Target: N-acetyltransferase from Deinococcus, possibly one domain of it, numbered straight along the chain: MIDLSMFDAFPILQTERLVLRDIRETDISDVFQLFSNPEVTRFHGTSTFMEEKQAAEFVNFVQSRYREKTGIRWAITLRDTGAFIGTVGMNSIIQHRTVIGYDLSEAHWGRGYMPEAVQAMLEYAFSVGLYRVQAMVIPGNQASVRVLEKLGFREEGLLRSWYHWEGRYWDMLSFSLLKPEFRPESRRFSGVQH

Starting binder: a nanobody, also numbered straight along the chain: QVQLQESGGGLVQAGGSLRLSCAASGSDISIYAMGWYRQAPGKQRELVAHSSTDGSTDYADSVKGRFTISRDNAKNTVYLQMNSLKPEDTAVYYCNAINRFTPDLIGRYWGQGTQVTVSS

The predicted pose of the binder on its target:
Amino acid sequence: MIDLSMFDAFPILQTERLVLRDIRETDISDVFQLFSNPEVTRFHGTSTFMEEKQAAEFVNFVQSRYREKTGIRWAITLRDTGAFIGTVGMNSIIQHRTVIGYDLSEAHWGRGYMPEAVQAMLEYAFSVGLYRVQAMVIPGNQASVRVLEKLGFREEGLLRSWYHWEGRYWDMLSFSLLKPEFRPESRRFSGVQH
Amino acid sequence: QVQLQESGGGLVQAGGSLRLSCAASGSDISIYAMGWYRQAPGKQRELVAHSSTDGSTDYADSVKGRFTISRDNAKNTVYLQMNSLKPEDTAVYYCNAINRFTPDLIGRYWGQGTQVTVSS
Repeated sequence: MIDLSMFDAFPILQTERLVLRDIRETDISDVFQLFSNPEVTRFHGTSTFMEEKQAAEFVNFVQSRYREKTGIRWAITLRDTGAFIGTVGMNSIIQHRTVIGYDLSEAHWGRGYMPEAVQAMLEYAFSVGLYRVQAMVIPGNQASVRVLEKLGFREEGLLRSWYHWEGRYWDMLSFSLLKPEFRPESRRFSGVQH
Repeated sequence: QVQLQESGGGLVQAGGSLRLSCAASGSDISIYAMGWYRQAPGKQRELVAHSSTDGSTDYADSVKGRFTISRDNAKNTVYLQMNSLKPEDTAVYYCNAINRFTPDLIGRYWGQGTQVTVSS
């Protein structure tokens, strides 16, 4: 049974360097900067944003899914500056399982921010009663694969022609992580930090 | 988020024409892929016509050359012009909007449908 109290008050999560908070109308410009960069959208299989109204619609959609209790998405912000650098979320919550997604601004790649953010989201997800977390990755997105492998996800297989967008069919690699397989940050460092 | 309302359905004789409208509210249709689907009694819902965000269109083989999907962005409305109607076109017609924000975040919205009945 999933604890749905997450939909009563937005769960703000904190890490060593990050604050994961609700996405707000004041983020629209930063969301546009994120998804108007073709390097960020290269492996999305979606259209690069051309107009700020696309970012406004993204913010509205994410907020509506939270209100409808069907999904939750965090803004990833730097603790020390408050700067918006990406998003991470649970895009469907069905019984015991969820599908996650994440994006990071190009300027912040290669610094371990995405594994740090996803780790915090996973700790939260398993604490509220989820058992299975799934992620799907377009083949060739090695950065995403490395994040998932670092966090202990297991590759389950190739979903052939799973996704269709802009006249192209896309294969997807399916990854999963089960609650018993998850290593919370404290467990990962328990010999040092306890 | 986006709400869709179909209109323009009704009874029409075979060989006739009908224009369906899908008025959108709550969001701008320019950021959605838009489509028309239909469902005849006892059948599965099927795609009839599709308009991508880049303006390209596609049609089911059964309606090619007879049906045309179009947009009026100023009126926030999508149309289906149906010509040379046949009894086989009898169905409830549904408007659909899709926005794929990321591969894992897809907004899909339906209207309530409008009945089209083609008499022989």

Both the structures and the binding effects described here are computed estimates, and no experiment has tested them.

## Round 1: Y32R

Q: Y32 sits in CDR1 of the nanobody. The replacement Y32R trades an aromatic ring for a long, positively charged chain. What happens to predicted binding?

A: Y32R is expected to hurt, and the starting design remains the current lead. In the lead, the binder's Y32 hydrogen-bonds to the target's E57 and rests against it. With R32 the model settles on no placement it trusts, so the new contacts can't be read. A likely reason is that the positive charge lands near the target's K53, which is also positive, while the aromatic ring is lost.

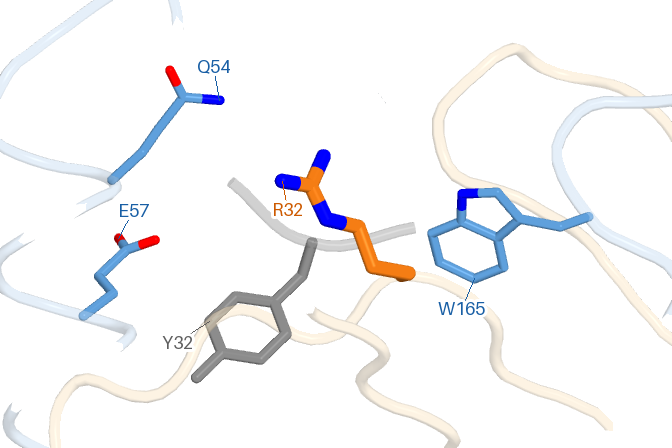
Close-up of Y32R, with the old side chain gray, the new one orange and the target's residues, Q54, E57 and W165, blue. These views use one predicted model apiece and draw its polar contacts as dashes; some don't hold up in repeat predictions, and the text doesn't count them.

## Round 2: D104K

Q: D104 lies in CDR3, the longest of the binding loops. D104K reverses its charge from negative to positive. Does the design gain or lose?

A: By the model, D104K is less likely to bind, and the lead is unchanged. The binder's D104 forms a salt bridge with the target's R73. It also hydrogen-bonds to the target's N91, through both its side chain and its backbone, and its side chain reaches the backbone of the target's G101. The variant has no reliable pose. The probable problem is plain charge: lysine would face R73 with a matching positive charge where there had been an attraction.

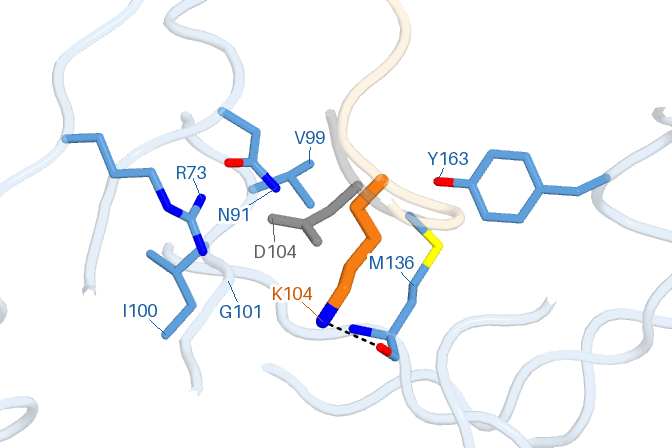
Close-up of D104K, with target residues including R73, N91, V99 and G101.

## Round 3: F101G

Q: F101 is a CDR3 residue with a large aromatic side chain. F101G removes that side chain altogether. How does the variant compare with the current lead?

A: It is inferior by the score, so F101 stays. The binder's F101 packs against the target's E57, F58 and F61, a largely greasy patch. Glycine has no side chain to offer there, and the model finds no dependable pose for the variant. The loss of aromatic, water-avoiding surface probably accounts for the result.

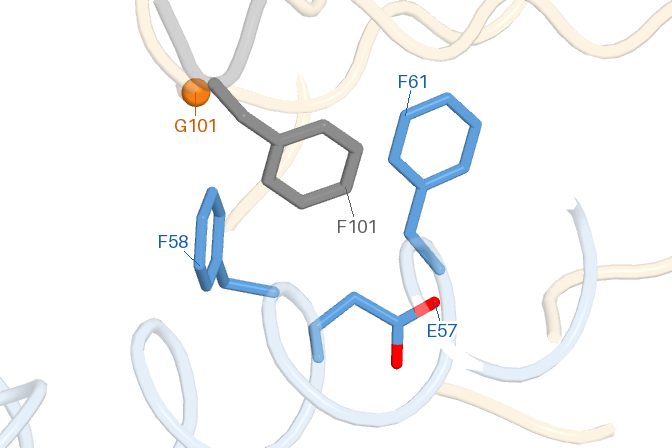
Close-up of F101G, with the target's E57, F58 and F61.

## Round 4: R108D

Q: R108 is near the end of CDR3. R108D swaps a long positive side chain for a short negative one. Which does the model prefer?

A: R108D is predicted to improve binding, and it is carried forward as the new lead. The binder's R108 has no lasting contact with the target, and neither does D108. The contacts therefore don't explain the gain. The reversed charge may act at longer range or within the loop itself, but nothing here settles that.

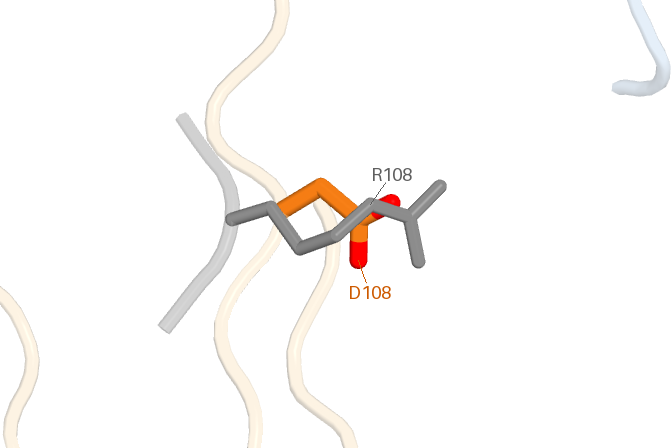
Close-up of R108D, where no target residue is close enough to be drawn.

## Round 5: I98E

Q: I98 opens the CDR3 stretch. I98E replaces a greasy side chain with a negatively charged one. What does the model make of it?

A: I98E is computed to be unfavorable, and the lead with D108 stands. The binder's I98 only grazes the target's W165, whereas E98 packs against it. Elsewhere, the binder's S52 picks up a hydrogen bond to the target's E166. More contact, then, comes with a worse prediction. One plausible cause is that the new negative charge sits close to E166, which is negative too.

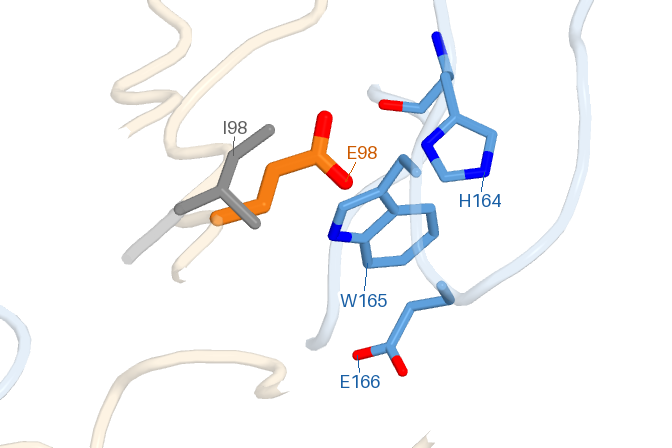
Close-up of I98E, with the target's H164, W165 and E166.

## Round 6: P103V

Q: P103 is in the middle of CDR3. P103V exchanges a rigid ring for a branched side chain, also greasy. Does it matter?

A: It is expected to make little difference, and P103 is kept. In the lead, the binder's P103 packs on the target's H44. V103 instead forms a backbone-to-backbone hydrogen bond with H44 and packs on the target's Y163 and M172. Both side chains are nonpolar and of moderate size, which may be why the two come out level despite the rearranged contacts.

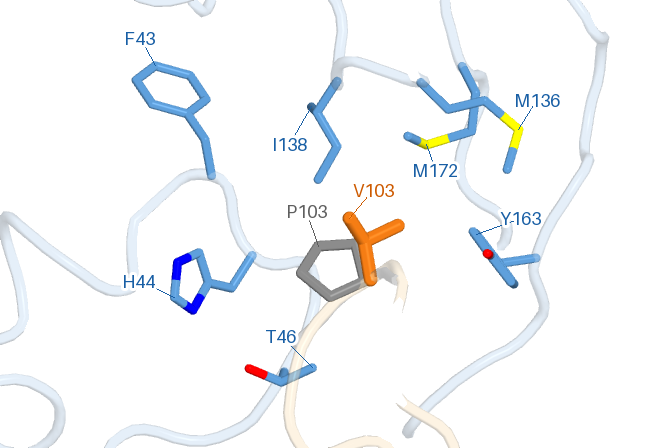
Close-up of P103V, with target residues including H44, Y163 and M172.

## Round 7: N99L

Q: N99 is an early CDR3 residue. N99L turns a polar side chain into a greasy one. Is that a gain, a loss or neither?

A: Neither: the score hardly separates N99L from the lead, which keeps N99. The binder's N99 just brushes the target's W165, while L99 packs on the target's E57. Around it, the binder's F101 gains the target's F49 and P103 gains M172, but A33 lets go of W165 and T102 of F35. The gains and losses seem to offset each other.

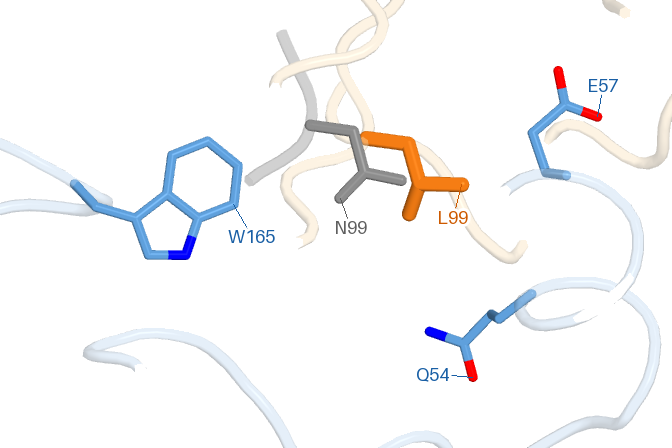
Close-up of N99L, with the target's Q54, E57 and W165.

## Round 8: G107A

Q: G107 sits late in CDR3 and has no side chain. G107A adds a single methyl group. Can so small a change register?

A: Yes. G107A is superior by the score and joins D108 in the new lead. The binder's G107 scarcely meets the target's F61, while A107 packs against it, a small greasy group on an aromatic ring. The binder's D28 now also packs on the target's K53, and P103 on M172. There are losses too: A33 leaves W165, T102 leaves F35, and the salt bridge between the binder's D104 and the target's R73 disappears. The added methyl contact probably helps, though the wider shifts blur the credit.

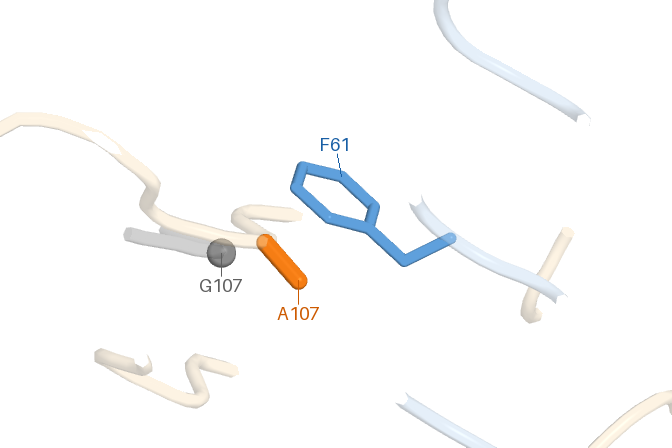
Close-up of G107A, with the target's F61.

## Round 9: L105R

Q: L105 is at the heart of CDR3. L105R replaces its greasy side chain with a long, positively charged one. What should a reader expect?

A: L105R is predicted to impair binding by a large margin, and L105 stays in the lead. The binder's L105 packs on the target's F58, F61 and N91. The variant yields no pose worth trusting. Arginine would bring a charge to a greasy patch, with the target's own positive R65 and R73 close by, and that is the likeliest objection.

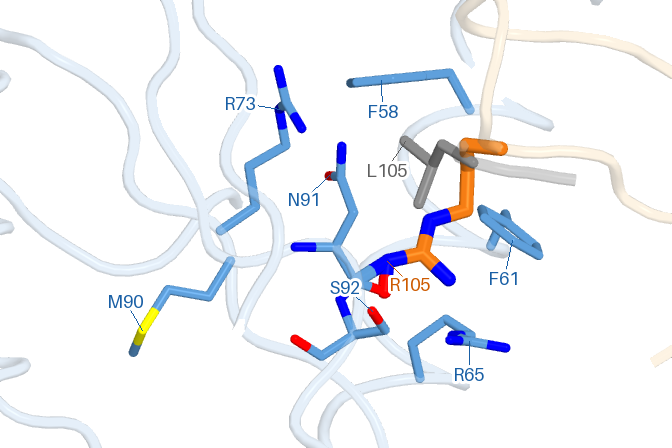
Close-up of L105R, with target residues including F58, F61, R65, R73 and N91.

## Round 10: I106V

Q: I106 follows L105 in CDR3. I106V trims the side chain by one carbon and keeps it greasy. Does the model notice?

A: Barely, as I106V comes out roughly even with the lead, which keeps I106. Either residue merely skims the target's F61. Other contacts move around: the binder's A33 regains W165 and T53 hydrogen-bonds to E166, but D54 comes near E166 with the same negative charge. Also lost are D28's packing on K53, the backbone hydrogen bond from R100 to T46, and P103's packing on Y163. So similar a side chain, touching so little, leaves small reason for a change.

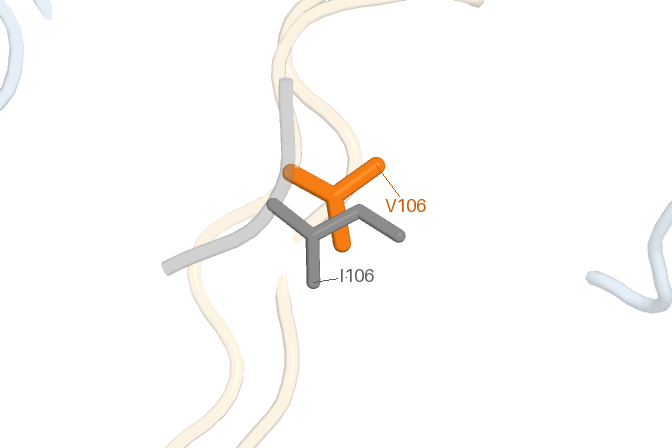
Close-up of I106V, where no target residue is close enough to be drawn.

## Round 11: A107I

Q: Position 107 in CDR3 now holds alanine. A107I makes that side chain much larger while keeping it greasy. Is bigger better?

A: Not here. A107I is far less likely to bind, by the model, and A107 remains. The binder's A107 packs on the target's F61, and I107 packs on both F61 and E57. Meanwhile the backbone hydrogen bond from the binder's R100 to the target's T46 is lost. Extra bulk probably forces the loop out of a good fit, so the added touch doesn't pay.

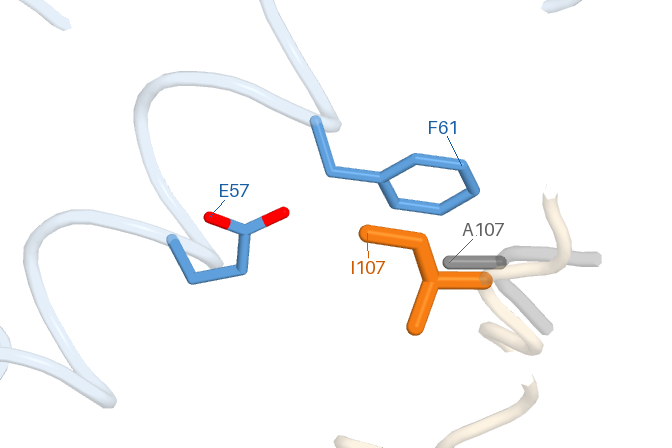
Close-up of A107I, with the target's E57 and F61.

## Round 12: R100L

Q: R100 is near the start of CDR3. R100L gives up a positive charge for a shorter, greasy side chain. How does it fare?

A: R100L is expected to hurt, and the lead keeps R100. The binder's R100 packs on the target's Y163 and W165, and its backbone hydrogen-bonds to T46. L100 still packs on both aromatic residues, but the backbone bond is gone. Arginine's charge and length may also count for something, since greasy contact alone doesn't hold the score.

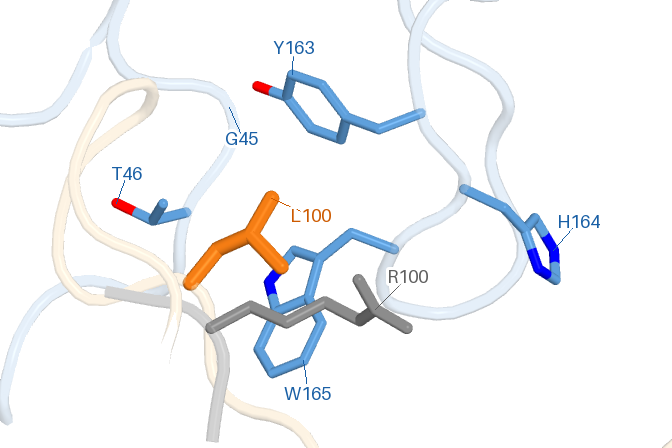
Close-up of R100L, with target residues including T46, Y163 and W165.

## Round 13: A107S

Q: Position 107 in CDR3 comes up again. A107S keeps the side chain small but adds a polar hydroxyl group. Is size all that counts?

A: Apparently not, because A107S is inferior by the score and A107 is retained. Alanine and serine both pack on the target's F61, so the contacts alone don't tell them apart. The simplest inference is that a polar group is less at ease against an aromatic ring than a methyl group is.

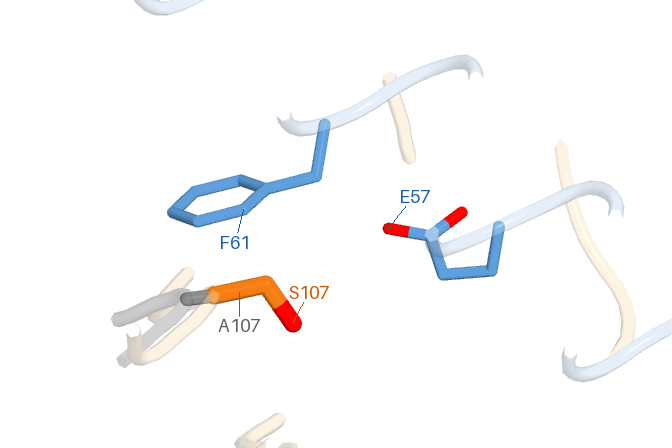
Close-up of A107S, with the target's E57 and F61.

## Round 14: Y109N

Q: Y109 is close to the end of CDR3. Y109N replaces a large aromatic side chain with a small polar one. What follows?

A: Y109N is computed to be unfavorable, leaving the lead as it was. The binder's Y109 only lightly touches the target's E57 and F61, and N109 has no stable contact at all. The whole pose shifts as well: R100 loses its backbone hydrogen bond to T46, and P103 comes away from Y163 and M172. Y109's bulk may help to support the loop, more than its own faint contacts suggest.

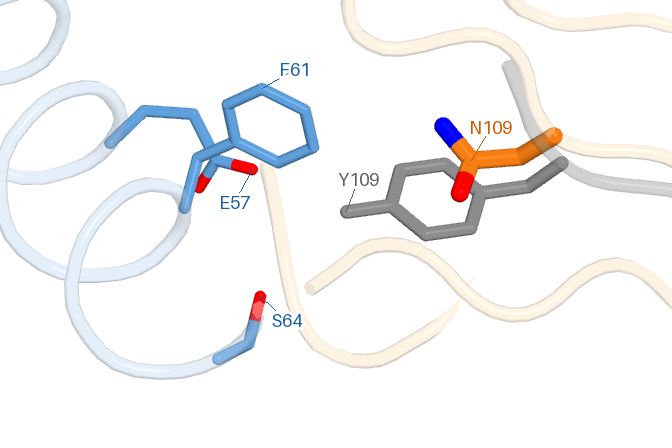
Close-up of Y109N, with the target's E57, F61 and S64.

## Round 15: Y32K

Q: Back in CDR1, Y32K puts a flexible, positively charged chain where the tyrosine is. What is the verdict?

A: Y32K is predicted to impair binding severely, so Y32 stays. As before, the binder's Y32 hydrogen-bonds to the target's E57 and packs on it, and the variant has no pose to rely on. Like arginine at this position, lysine lacks the aromatic ring and adds positive charge near K53. That shared flaw fits both results.

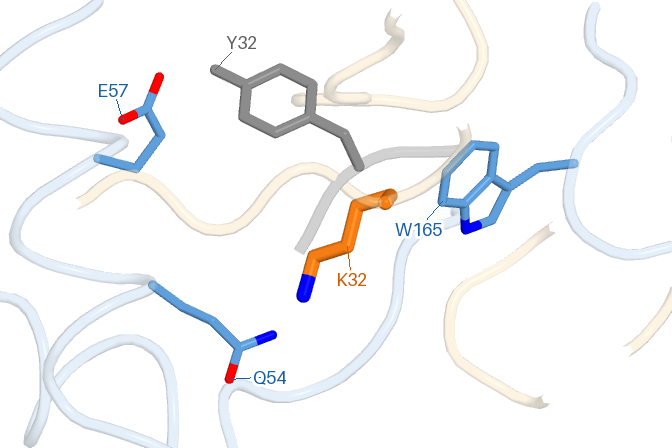
Close-up of Y32K, the variant laid onto the earlier design's pose, with the target's Q54, E57 and W165.

## Round 16: T102G

Q: T102 is in the middle of CDR3, next to F101. T102G strips its side chain away. Does the loop miss it?

A: By the model, T102G is more likely to bind, and it becomes the new lead alongside D108 and A107. The binder's T102 has only faint contact with the target's H44, N91 and Y163, and G102 has as little with H44 and T46. The binder's R100 gains a side-chain hydrogen bond to the backbone of the target's H164, while D104 loses its hydrogen bond to N91. Glycine is the most flexible residue, which may let the loop settle better.

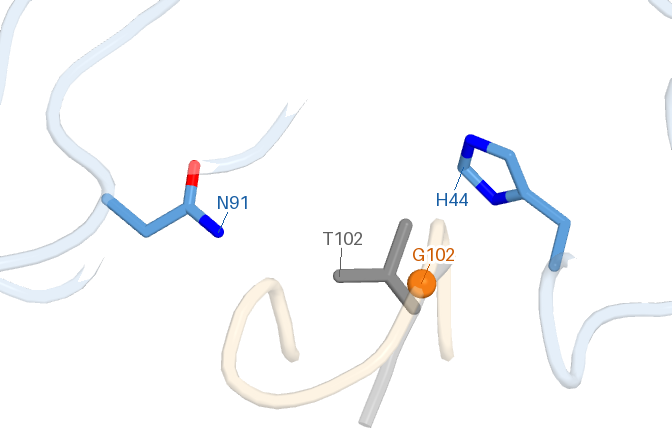
Close-up of T102G, with the target's H44 and N91.

## Round 17: S27N

Q: S27 is at the start of CDR1. S27N exchanges one polar side chain for a larger one. Is the swap harmless?

A: No, S27N is expected to hurt, and S27 is kept. Both residues hydrogen-bond to the target's E57. The variant even gains contacts: a backbone hydrogen bond from the binder's Q1 to E57, another hydrogen bond from Y109 to E57, and packing of L105 on R65. These contacts don't explain the drop, though asparagine's larger size may be a poorer fit.

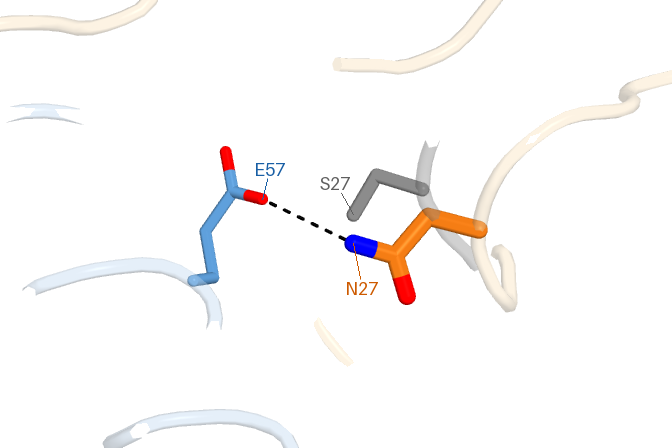
Close-up of S27N, with the target's E57.

## Round 18: G102A

Q: Position 102 in CDR3 now holds glycine. G102A puts back just a methyl group. Is there room for it?

A: G102A is inferior by the score, and the lead keeps G102. The binder's G102 hardly meets the target's H44 and T46, and A102 only skims Y163. L105 gains packing on R73, with no benefit to the prediction. With so little direct contact, the loss may lie in the loop's reduced freedom, which agrees with the result for threonine here.

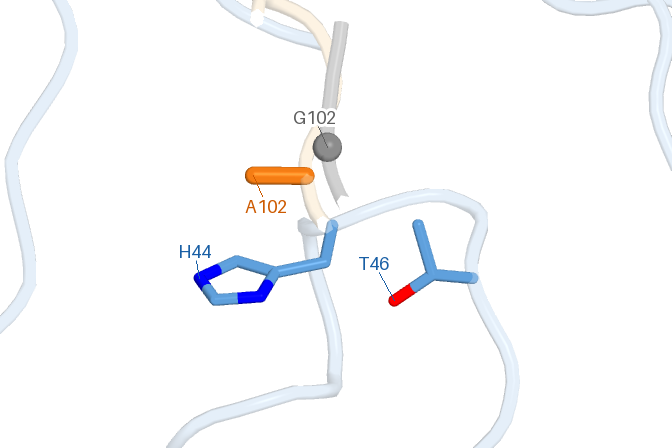
Close-up of G102A, with the target's H44 and T46.

## The final design

The best design overall is the starting nanobody with R108D + G107A + T102G. It is predicted to bind far better than the start, and its modelled interface earns moderate confidence.

Final binder: QVQLQESGGGLVQAGGSLRLSCAASGSDISIYAMGWYRQAPGKQRELVAHSSTDGSTDYADSVKGRFTISRDNAKNTVYLQMNSLKPEDTAVYYCNAINRFGPDLIADYWGQGTQVTVSS

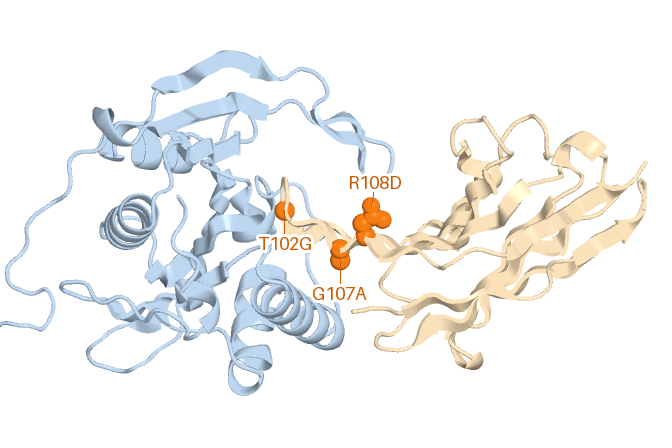
The whole final complex, target pale blue and binder pale orange, with the side chains that differ from the start as orange spheres.

## What this target wants from a binder

The predictions favor a CDR3 that presses greasy and aromatic side chains onto the target's helical patch around E57, F58 and F61. F101 and L105 do much of that work: removing the first side chain or charging the second is costly. Position 107 favors a small, nonpolar residue. Alanine does better there than glycine, serine or the much bulkier isoleucine.

At 102, glycine is preferred over threonine and alanine, probably for the loop's sake, as no residue there touches the target firmly. At 100, arginine beats leucine beside the target's Y163 and W165. Y109 is worth keeping despite its light contacts.

In CDR1, an aromatic tyrosine at 32 suits E57, and small, polar S27 does better than asparagine. The neighbors D28, S30 and I31 also meet the target's K53 in the final model, but no replacement tests them.

Charge needs care. Positive side chains look poor at 32, 104 and 105, near the target's K53, R65 and R73, and a negative one looks poor at 98, near E166. D104 loses its salt bridge along the way, so the case against lysine there rests on the earlier pose. D108 is favored over arginine for reasons the contacts don't show. Positions 99, 103 and 106 tolerate the one change tried at each.

Finally, more contacts do not guarantee a better prediction: I98E, A107I and S27N all gain some and still fall behind.